Designing a minibinder against a bacterial superoxide dismutase

Start with a lysine. It sits on a helix of the target, its long side chain ends in a positive charge, and three residues of the starting binder reach it: one greasy, two acidic. Around it lie small alanines, a few threonines, two arginines and a proline, so a binder here has to handle both oily surface and charge.

The target is a superoxide dismutase from Lentisphaerota, a member of the enzyme class that disposes of superoxide. The binder is a 67-residue minibinder, and its second and third helices, with the loop between them, do most of the touching. Edits are tried one after another, each on the best design so far, which I call the working design. Everything here, structures and outcomes alike, is computed from predicted complexes and not measured in a lab.

Target sequence: MKKMISAAVCLLLAGSIHLYAHCQIPCGIYNDPLRTSMIYEDLNTIDKSVAAIRKLSGEKTIDYNQLVRWINNKDLHAQKIQTVVSEYFMTQRIVPVKPGEKGYAEYVTQITLLHSLLIDAMKAKQSVDPAITVRMRATLKAFEKAYPPAAIHHEH

Starting binder sequence: DDDEESEAELRRRAAEIRSLLGDDEDALESADAAIAVLLFYFAKGLLTKEEVIEAFVDMYEVYRRAQ

Structure prediction before any mutation:
């Protein structure tokens, strides 16, 4: 029991120290879980905006000021997703791998999933179809599995 | 065999989503694209059956509420 408790505490402390030591200088620049949580939050905001747009559009008297505000909010948060995907993940976190090298298939999968997010965010600006964010959440979850944080942290 | 039963269950749930949309061709096209992507992630092992079911449940509810 004492050895198991000590091992668990050491693993938790080592995990915390490892993350802290890796992230204080180079990892202080990179926080992958924060970035994916920002994307999920943007998707939630898009959902609320889509619901508001659809509700307002169906009313007898259309409040055009609120409708435009919700449309702008939807588009802003879709743009925020595109910014995080392109400028953080695709540019700074995903390192290109050449064909035939180890990790090429994983790299292609990661880039393909990120590209799908960019295209679907563009479609979210063009539509009030609520299925777009459902598939974007699934794509983001698939990306998280294809791009596990532990594998990336080892390269720091 | 278990994969065949899992895929059959996912296809049944996809049919439930499509049944909400009636003859709305634009909504059906969009739903079918999303269903195809989700089934693809399952077939590639990127998502589990349970994760795809969760996404199908979410899609069903968003379309149900939009009625």
């Amino acid at each position: 029991m004492k050895k198991m408790i000590s091992a668990a505490v050491c693993l938790l402390l080592a995990g915390s120290i490892h993350l802290y030591a890796h992230c204080q200088i180079p990892c202080g620049i990179y926080n992958d879980p924060l970035r994916t949580s920002m994307i999920y939050e943007d998707l939630n905001t898009i959902d609320k905006s889509v619901a508001a747009i659809r509700k307002l559009s169906g009313e007898k008297t259309i409040d055009y000021n609120q409708l435009v505000r919700w449309i702008n909010n939807k588009d802003l948060h879709a743009q925020k997703i595109q910014t995080v995907v392109s400028e953080y993940f695709m540019t700074q976190r995903i390192v290109p791998v050449k064909p035939g090298e180890k990790g090429y298939a994983e790299y292609v999968t990661q880039i393909t999933l990120l590209h799908s997010l960019l295209i679907d965010a563009m479609k979210a600006k063009q539509s009030v179809d609520p299925a777009i964010t459902v598939r974007m959440r699934a794509t983001l979850k698939a990306f998280e599995k294809a791009y596990p944080p532990a594998a990336i942290h080892h390269e720091h | 065999d278990d994969d065949e039963e899992s895929e059959a269950e996912l296809r049944r749930r996809a049919a439930e989503i499509r049944s909400l949309l009636g003859d709305d061709e634009d909504a059906l096209e969009s739903a079918d694209a999303a269903i195809a992507v989700l089934l693809f992630y399952f077939a590639k092992g990127l998502l589990t059956k349970e994760e795809v079911i969760e996404a199908f449940v979410d899609m069903y509810e968003v379309y149900r509420r939009a009625q």

Problem: I've been asked to check this one: is the D58A variant predicted to be a better binder than the working design, which is still the starting binder?

Solution: No, it's predicted to be a far poorer binder, so D58 stays. D58 sits on the binder's third helix, where it rests against the target's V134. The alanine only grazes that valine. The swap removes both side-chain bulk and a negative charge, and losing either could plausibly hurt beside a target surface that carries R137.

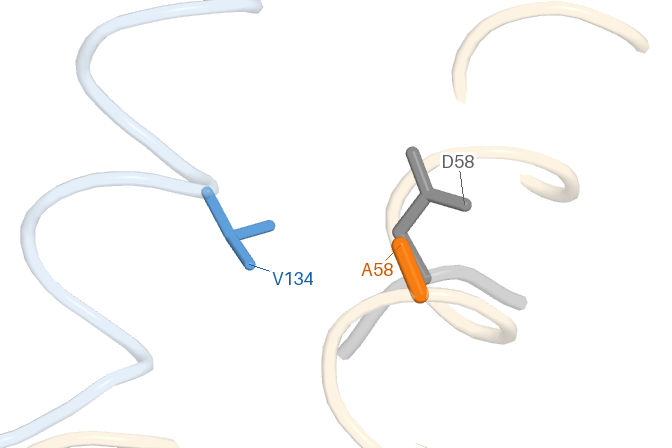
Close-up of D58A, with the old side chain in gray, the new one in orange and the target's V134 in blue. In every panel, a dashed line is a polar contact in that particular model; the text goes by what most predictions agree on, which may be fewer bonds.

Problem: Would you expect Y41N to loosen this binder's hold on the target?

Solution: Yes, the prediction is that it loosens, and the working design is unchanged. Y41, on the binder's second helix, lies across the target's L113, A138, T139 and A142 and hydrogen-bonds to T139. N41 keeps only A142. The neighboring L46 picks up K145 and A146, but L47 loses A138. The likely reason is that asparagine is too small and too polar to replace a broad aromatic ring here.

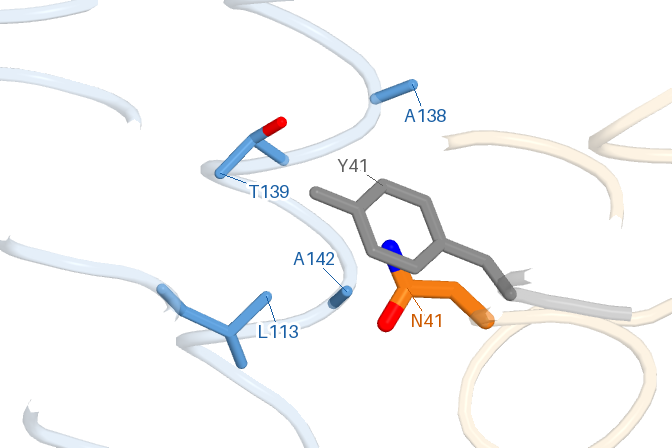
Close-up of Y41N, with the target's L113, A138, T139 and A142.

Problem: Does Y41R, at the same position, make this a weaker binder of the target, as far as the model can tell?

Solution: Yes, much weaker by prediction, and Y41 stays. The model finds no placement of this variant that it trusts, so there are no new contacts to read. What is lost is the tyrosine's cover over L113, A138, T139 and A142. Arginine is long enough to reach, but it brings a positive charge to a mostly nonpolar patch with K141 close by in sequence, which probably suits it badly.

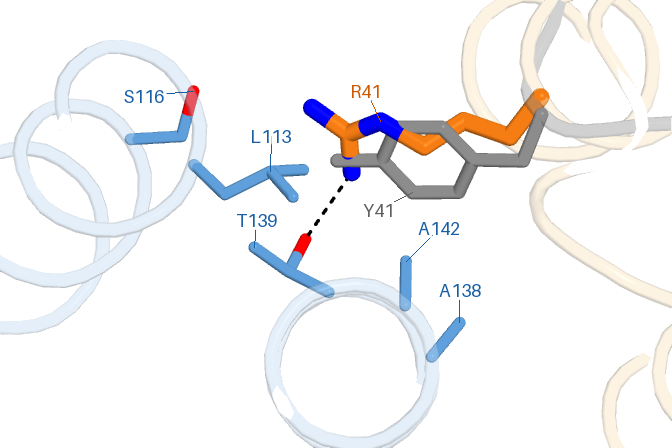
Close-up of Y41R, with the target's L113, S116, A138, T139 and A142.

Problem: Next, a charge reversal: is the E51K variant predicted to be a better binder than the working design?

Solution: No, it's predicted to be a far poorer one, and E51 is kept. E51, on the third helix, lies along the target's K141 and forms a salt bridge with K145. With lysine in its place the model again can't dock the binder with confidence. The simplest inference is repulsion: a positive side chain now faces two positive ones.

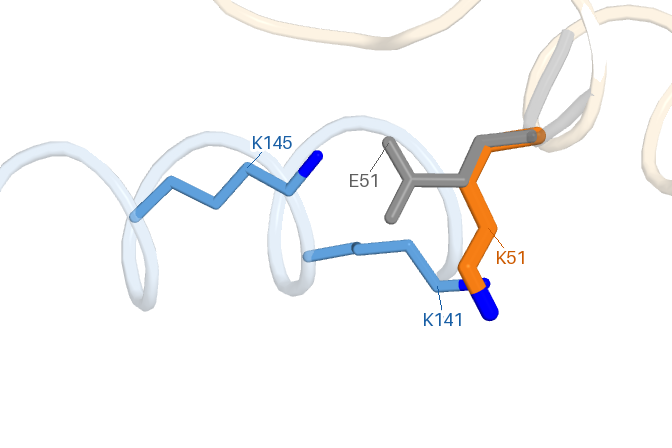
Close-up of E51K, with the variant laid onto the earlier design's pose and the target's K141 and K145 shown.

Problem: Two swaps arrive together in A8R/A66L. Would you expect the pair to loosen the binder's hold?

Solution: No, it's predicted to tighten it, and both swaps go into the working design. A8 is on the first helix and has no steady contact with the target, before or after the change. A66, near the end of the third helix, only brushes the target's R54, while L66 lies against both R54 and P130. The new contacts are all at 66, where a larger nonpolar side chain covers more surface. Still, the two swaps are never tested apart, so the gain belongs to the pair.

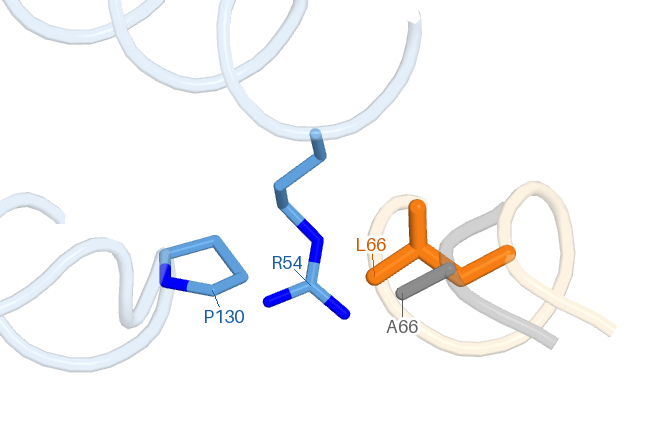
Close-up of A66L, with the target's R54 and P130.

Problem: Does E54N make the working design a weaker binder?

Solution: No, predicted binding is about the same, so E54 stays. On the third helix, E54 forms a salt bridge with the target's K141; N54 has no steady contact at all. L46 gains a contact with A142 in this model. Losing a salt bridge at so little cost suggests that this one contributes little, perhaps because E51 and L47 already engage K141.

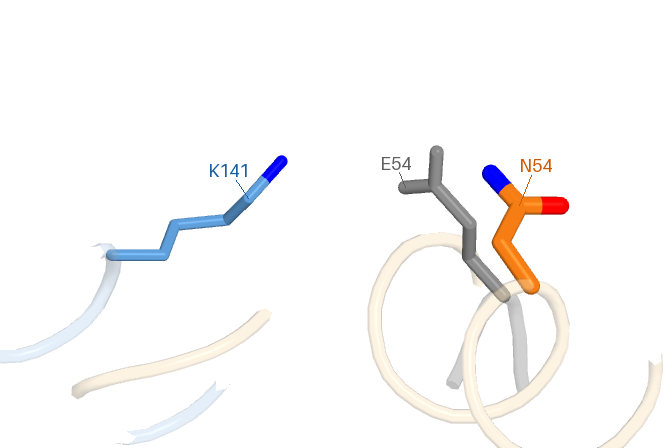
Close-up of E54N, with the target's K141.

Problem: Back to position 58, this time keeping the charge: is D58E predicted to be a better binder than the working design?

Solution: Yes, it's predicted to be the better binder, and E58 is carried forward. In the current model D58 has no steady contact with the target. E58, one carbon longer, reaches V134 and forms a salt bridge with R137, though it also comes near the target's D47, a like charge. The extra reach toward R137 is the probable benefit.

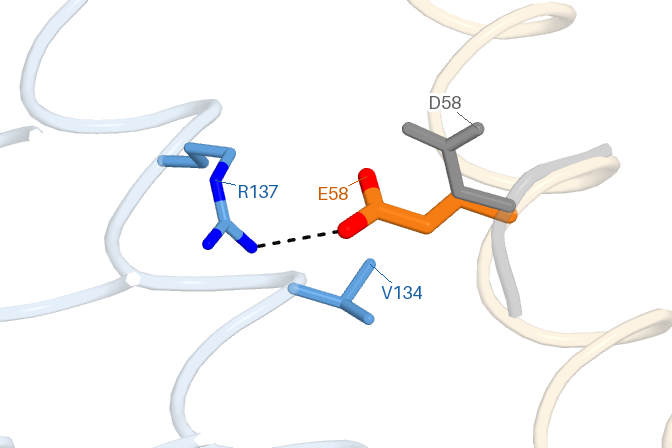
Close-up of D58E, with the target's V134 and R137.

Problem: Would you expect L47T/E54Q to loosen the hold on the target?

Solution: Yes, by a wide margin in the prediction, and neither swap is kept. L47, in the loop between helices two and three, covers the target's A138, K141 and A142, while E54 pairs with K141. The variant has no placement the model is sure of. Threonine is smaller and more polar than leucine, and glutamine gives up the glutamate's charge. The pair can't say which swap matters more, although E54N alone changed little.

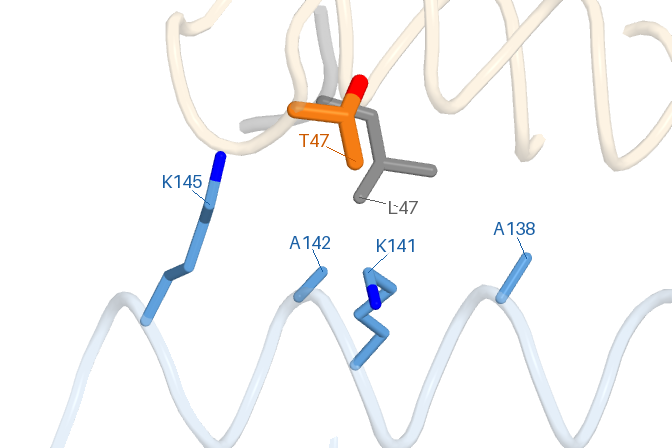
Close-up of L47T, with the target's A138, K141, A142 and K145.

Problem: Does V62K make this a weaker binder of the target?

Solution: No, a stronger one by prediction, and K62 joins the working design. V62, on the third helix, rests on the target's P130. K62 keeps that contact and adds a salt bridge with D47. It also sits near R137, a like charge, but the pairing with D47 presumably outweighs that.

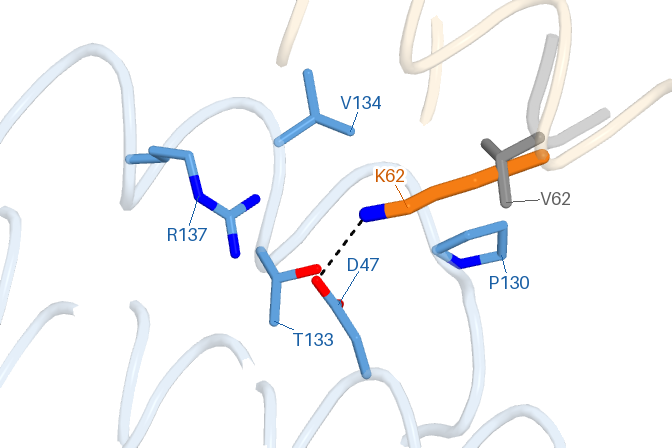
Close-up of V62K, with the target's D47, P130, T133, V134 and R137.

Problem: Is the A33E variant predicted to be a better binder than the working design?

Solution: No, the two are predicted to be on par, and A33 stays. A33, on the second helix, only grazes the target's R135. E33 forms a salt bridge with it, yet the prediction hardly moves. The contacts alone don't explain why the extra bridge adds nothing.

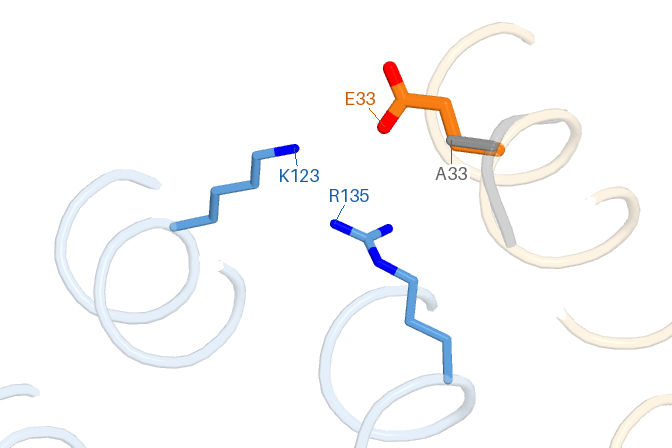
Close-up of A33E, with the target's K123 and R135.

Problem: Position 58 once more, now with an aromatic: would you expect E58Y to loosen the binder's hold?

Solution: Yes, the predicted loss is large, and E58 stays. Y58 looks busy: it hydrogen-bonds to D47 and lies against V134 and R137. But the salt bridge with R137 is gone, and elsewhere S30 loses its contact with D129 and Y63 its contact with A131. As with alanine here, the negative charge is missing, which is the likeliest common thread.

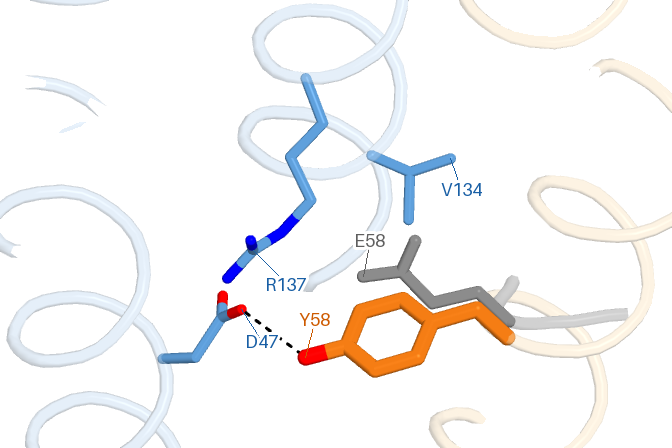
Close-up of E58Y, with the target's D47, V134 and R137.

Problem: Does A33E/M59L make this a weaker binder?

Solution: No, predicted binding is essentially unchanged, and neither swap is adopted. E33 now bridges to both K123 and R135 but also sits near D120, a like charge, and S30 loses its contact with D129. On the third helix, L59 touches the same A131 and V134 as M59 did. One nonpolar side chain for another of similar size is a mild change.

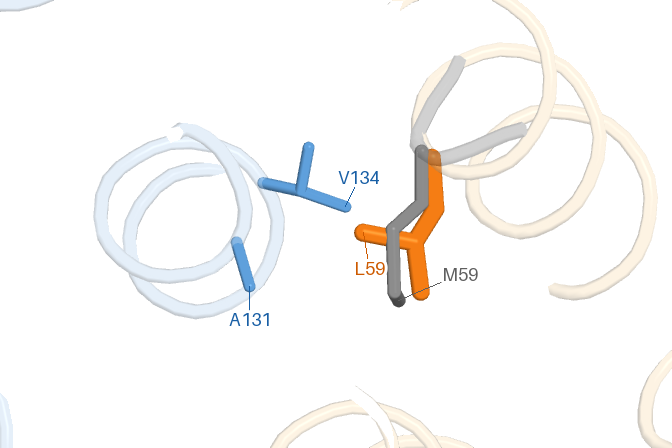
Close-up of M59L, with the target's A131 and V134.

Problem: Is A27K predicted to be a better binder than the working design?

Solution: No, they're predicted to be on par, and A27 stays. This second-helix position only skims the target's D129, and the lysine does no more, despite its opposite charge. With no firm contact made, little change is what one would expect.

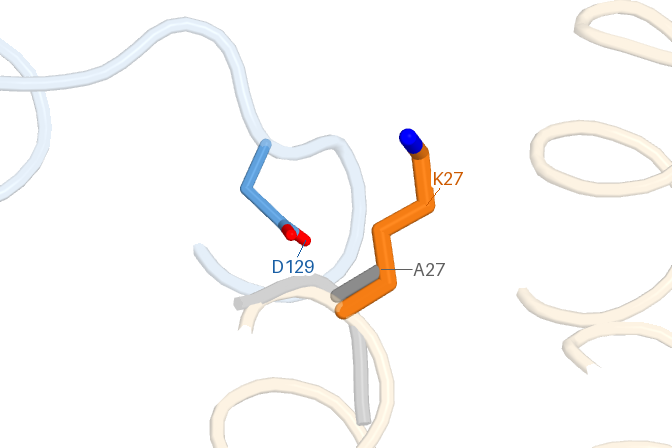
Close-up of A27K, with the target's D129.

Problem: Would you expect E58D, which restores the starting residue, to loosen the hold?

Solution: No, the predicted hold is about the same, and E58 stays. D58 merely skims V134 and R137, without the glutamate's salt bridge, but it also moves away from D47. K62 is now present, as it wasn't when glutamate first came in, so the two comparisons needn't agree. Either acid seems acceptable in this setting.

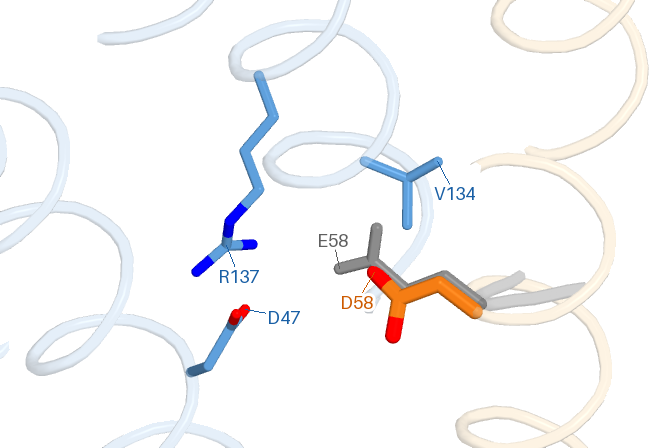
Close-up of E58D, with the target's D47, V134 and R137.

Problem: Does A33E/E51D make this a weaker binder of the target?

Solution: No, predicted binding holds about level, and neither swap is kept. E33 again bridges to K123 and R135. D51 keeps its negative charge but pairs with K141 instead of K145. L46 gains A146, while S30 and Y63 lose D129 and L47 loses A138. Keeping an acid at 51 probably preserves what matters there, though the pair doesn't prove it.

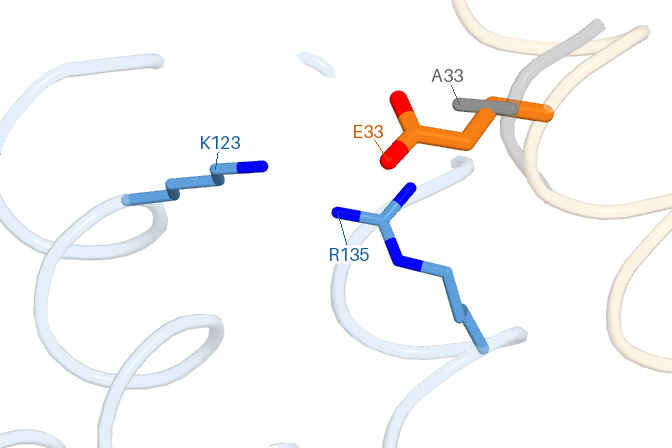
Close-up of A33E, from the A33E/E51D variant, with the target's K123 and R135.

Problem: Is the L38V variant predicted to be a better binder than the working design?

Solution: No, the two are predicted to be level, and L38 stays. On the second helix, leucine and valine alike only skim the target's A138. Around them, L46 gains A146 and K62 a hydrogen bond to T133, while S30 loses D129 and L47 loses A138 and A142. A modest trim at a lightly used position plausibly costs little.

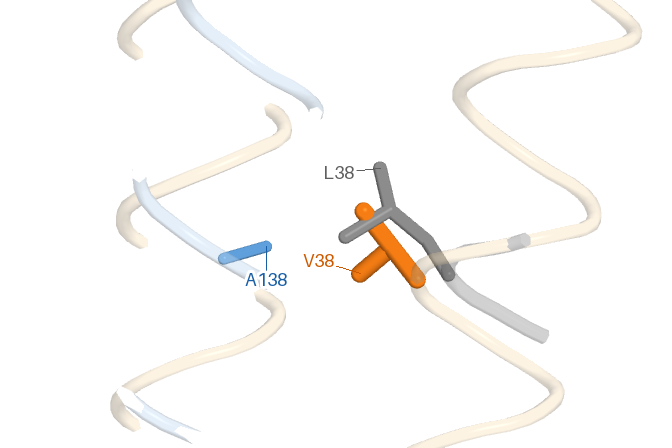
Close-up of L38V, with the target's A138.

Problem: Last, would you expect L47S to loosen the binder's hold?

Solution: Yes, it's predicted to loosen, so L47 stays. Leucine covers A138, K141 and A142; serine only grazes A142 and K145. A small polar side chain probably can't fill the space leucine occupied.

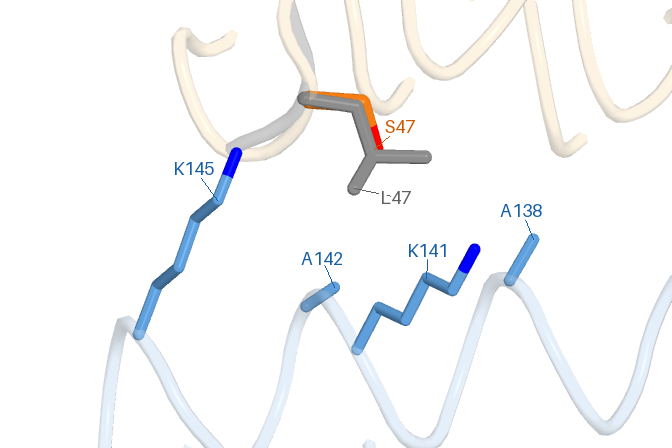
Close-up of L47S, with the target's A138, K141, A142 and K145.

The best design is therefore the one that took shape with V62K. It carries A8R, A66L, D58E and V62K, and it is predicted to be a far better binder than the starting design, with an interface the model is confident about.

Final binder sequence: DDDEESERELRRRAAEIRSLLGDDEDALESADAAIAVLLFYFAKGLLTKEEVIEAFVEMYEKYRRLQ

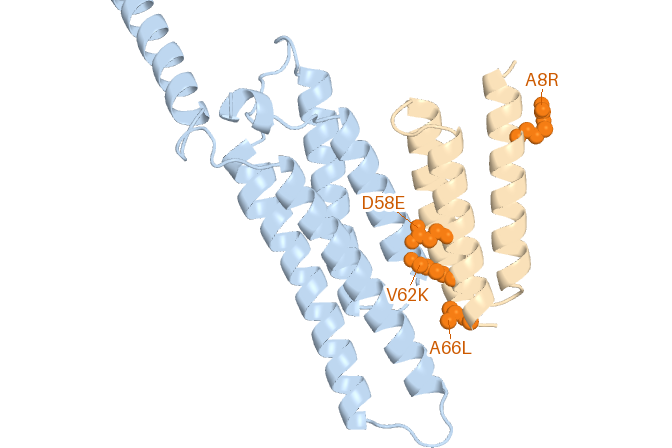
The whole final complex, with the target in pale blue, the binder in pale orange and the side chains that differ from the start as orange spheres.

What does this target want from a binder? The predictions favor a broad aromatic at 41, where tyrosine spans L113, A138, T139 and A142 and both asparagine and arginine do worse. They favor a full-sized nonpolar side chain at 47, since serine there costs binding and threonine appears only in a failed pair. Facing K141 and K145, position 51 wants an acid: lysine fails badly, while aspartate, tested only alongside A33E, holds level.

Position 58, near V134 and R137, also wants an acid. Alanine and tyrosine both fare far worse, and the choice between glutamate and aspartate depends on the surroundings. At 62, lysine beats valine by reaching D47 while keeping P130. At 66, leucine against R54 and P130 looks useful, though it came in with A8R.

Other positions are forgiving. Asparagine at 54 is tolerated despite a lost salt bridge, and the swaps tried at 27, 33 and 38 change little, as does M59L, seen only with A33E. The predictions advise against putting positive charge opposite the lysines, trimming or polarizing the residues that cover the alanine patch, and assuming that every added salt bridge will pay.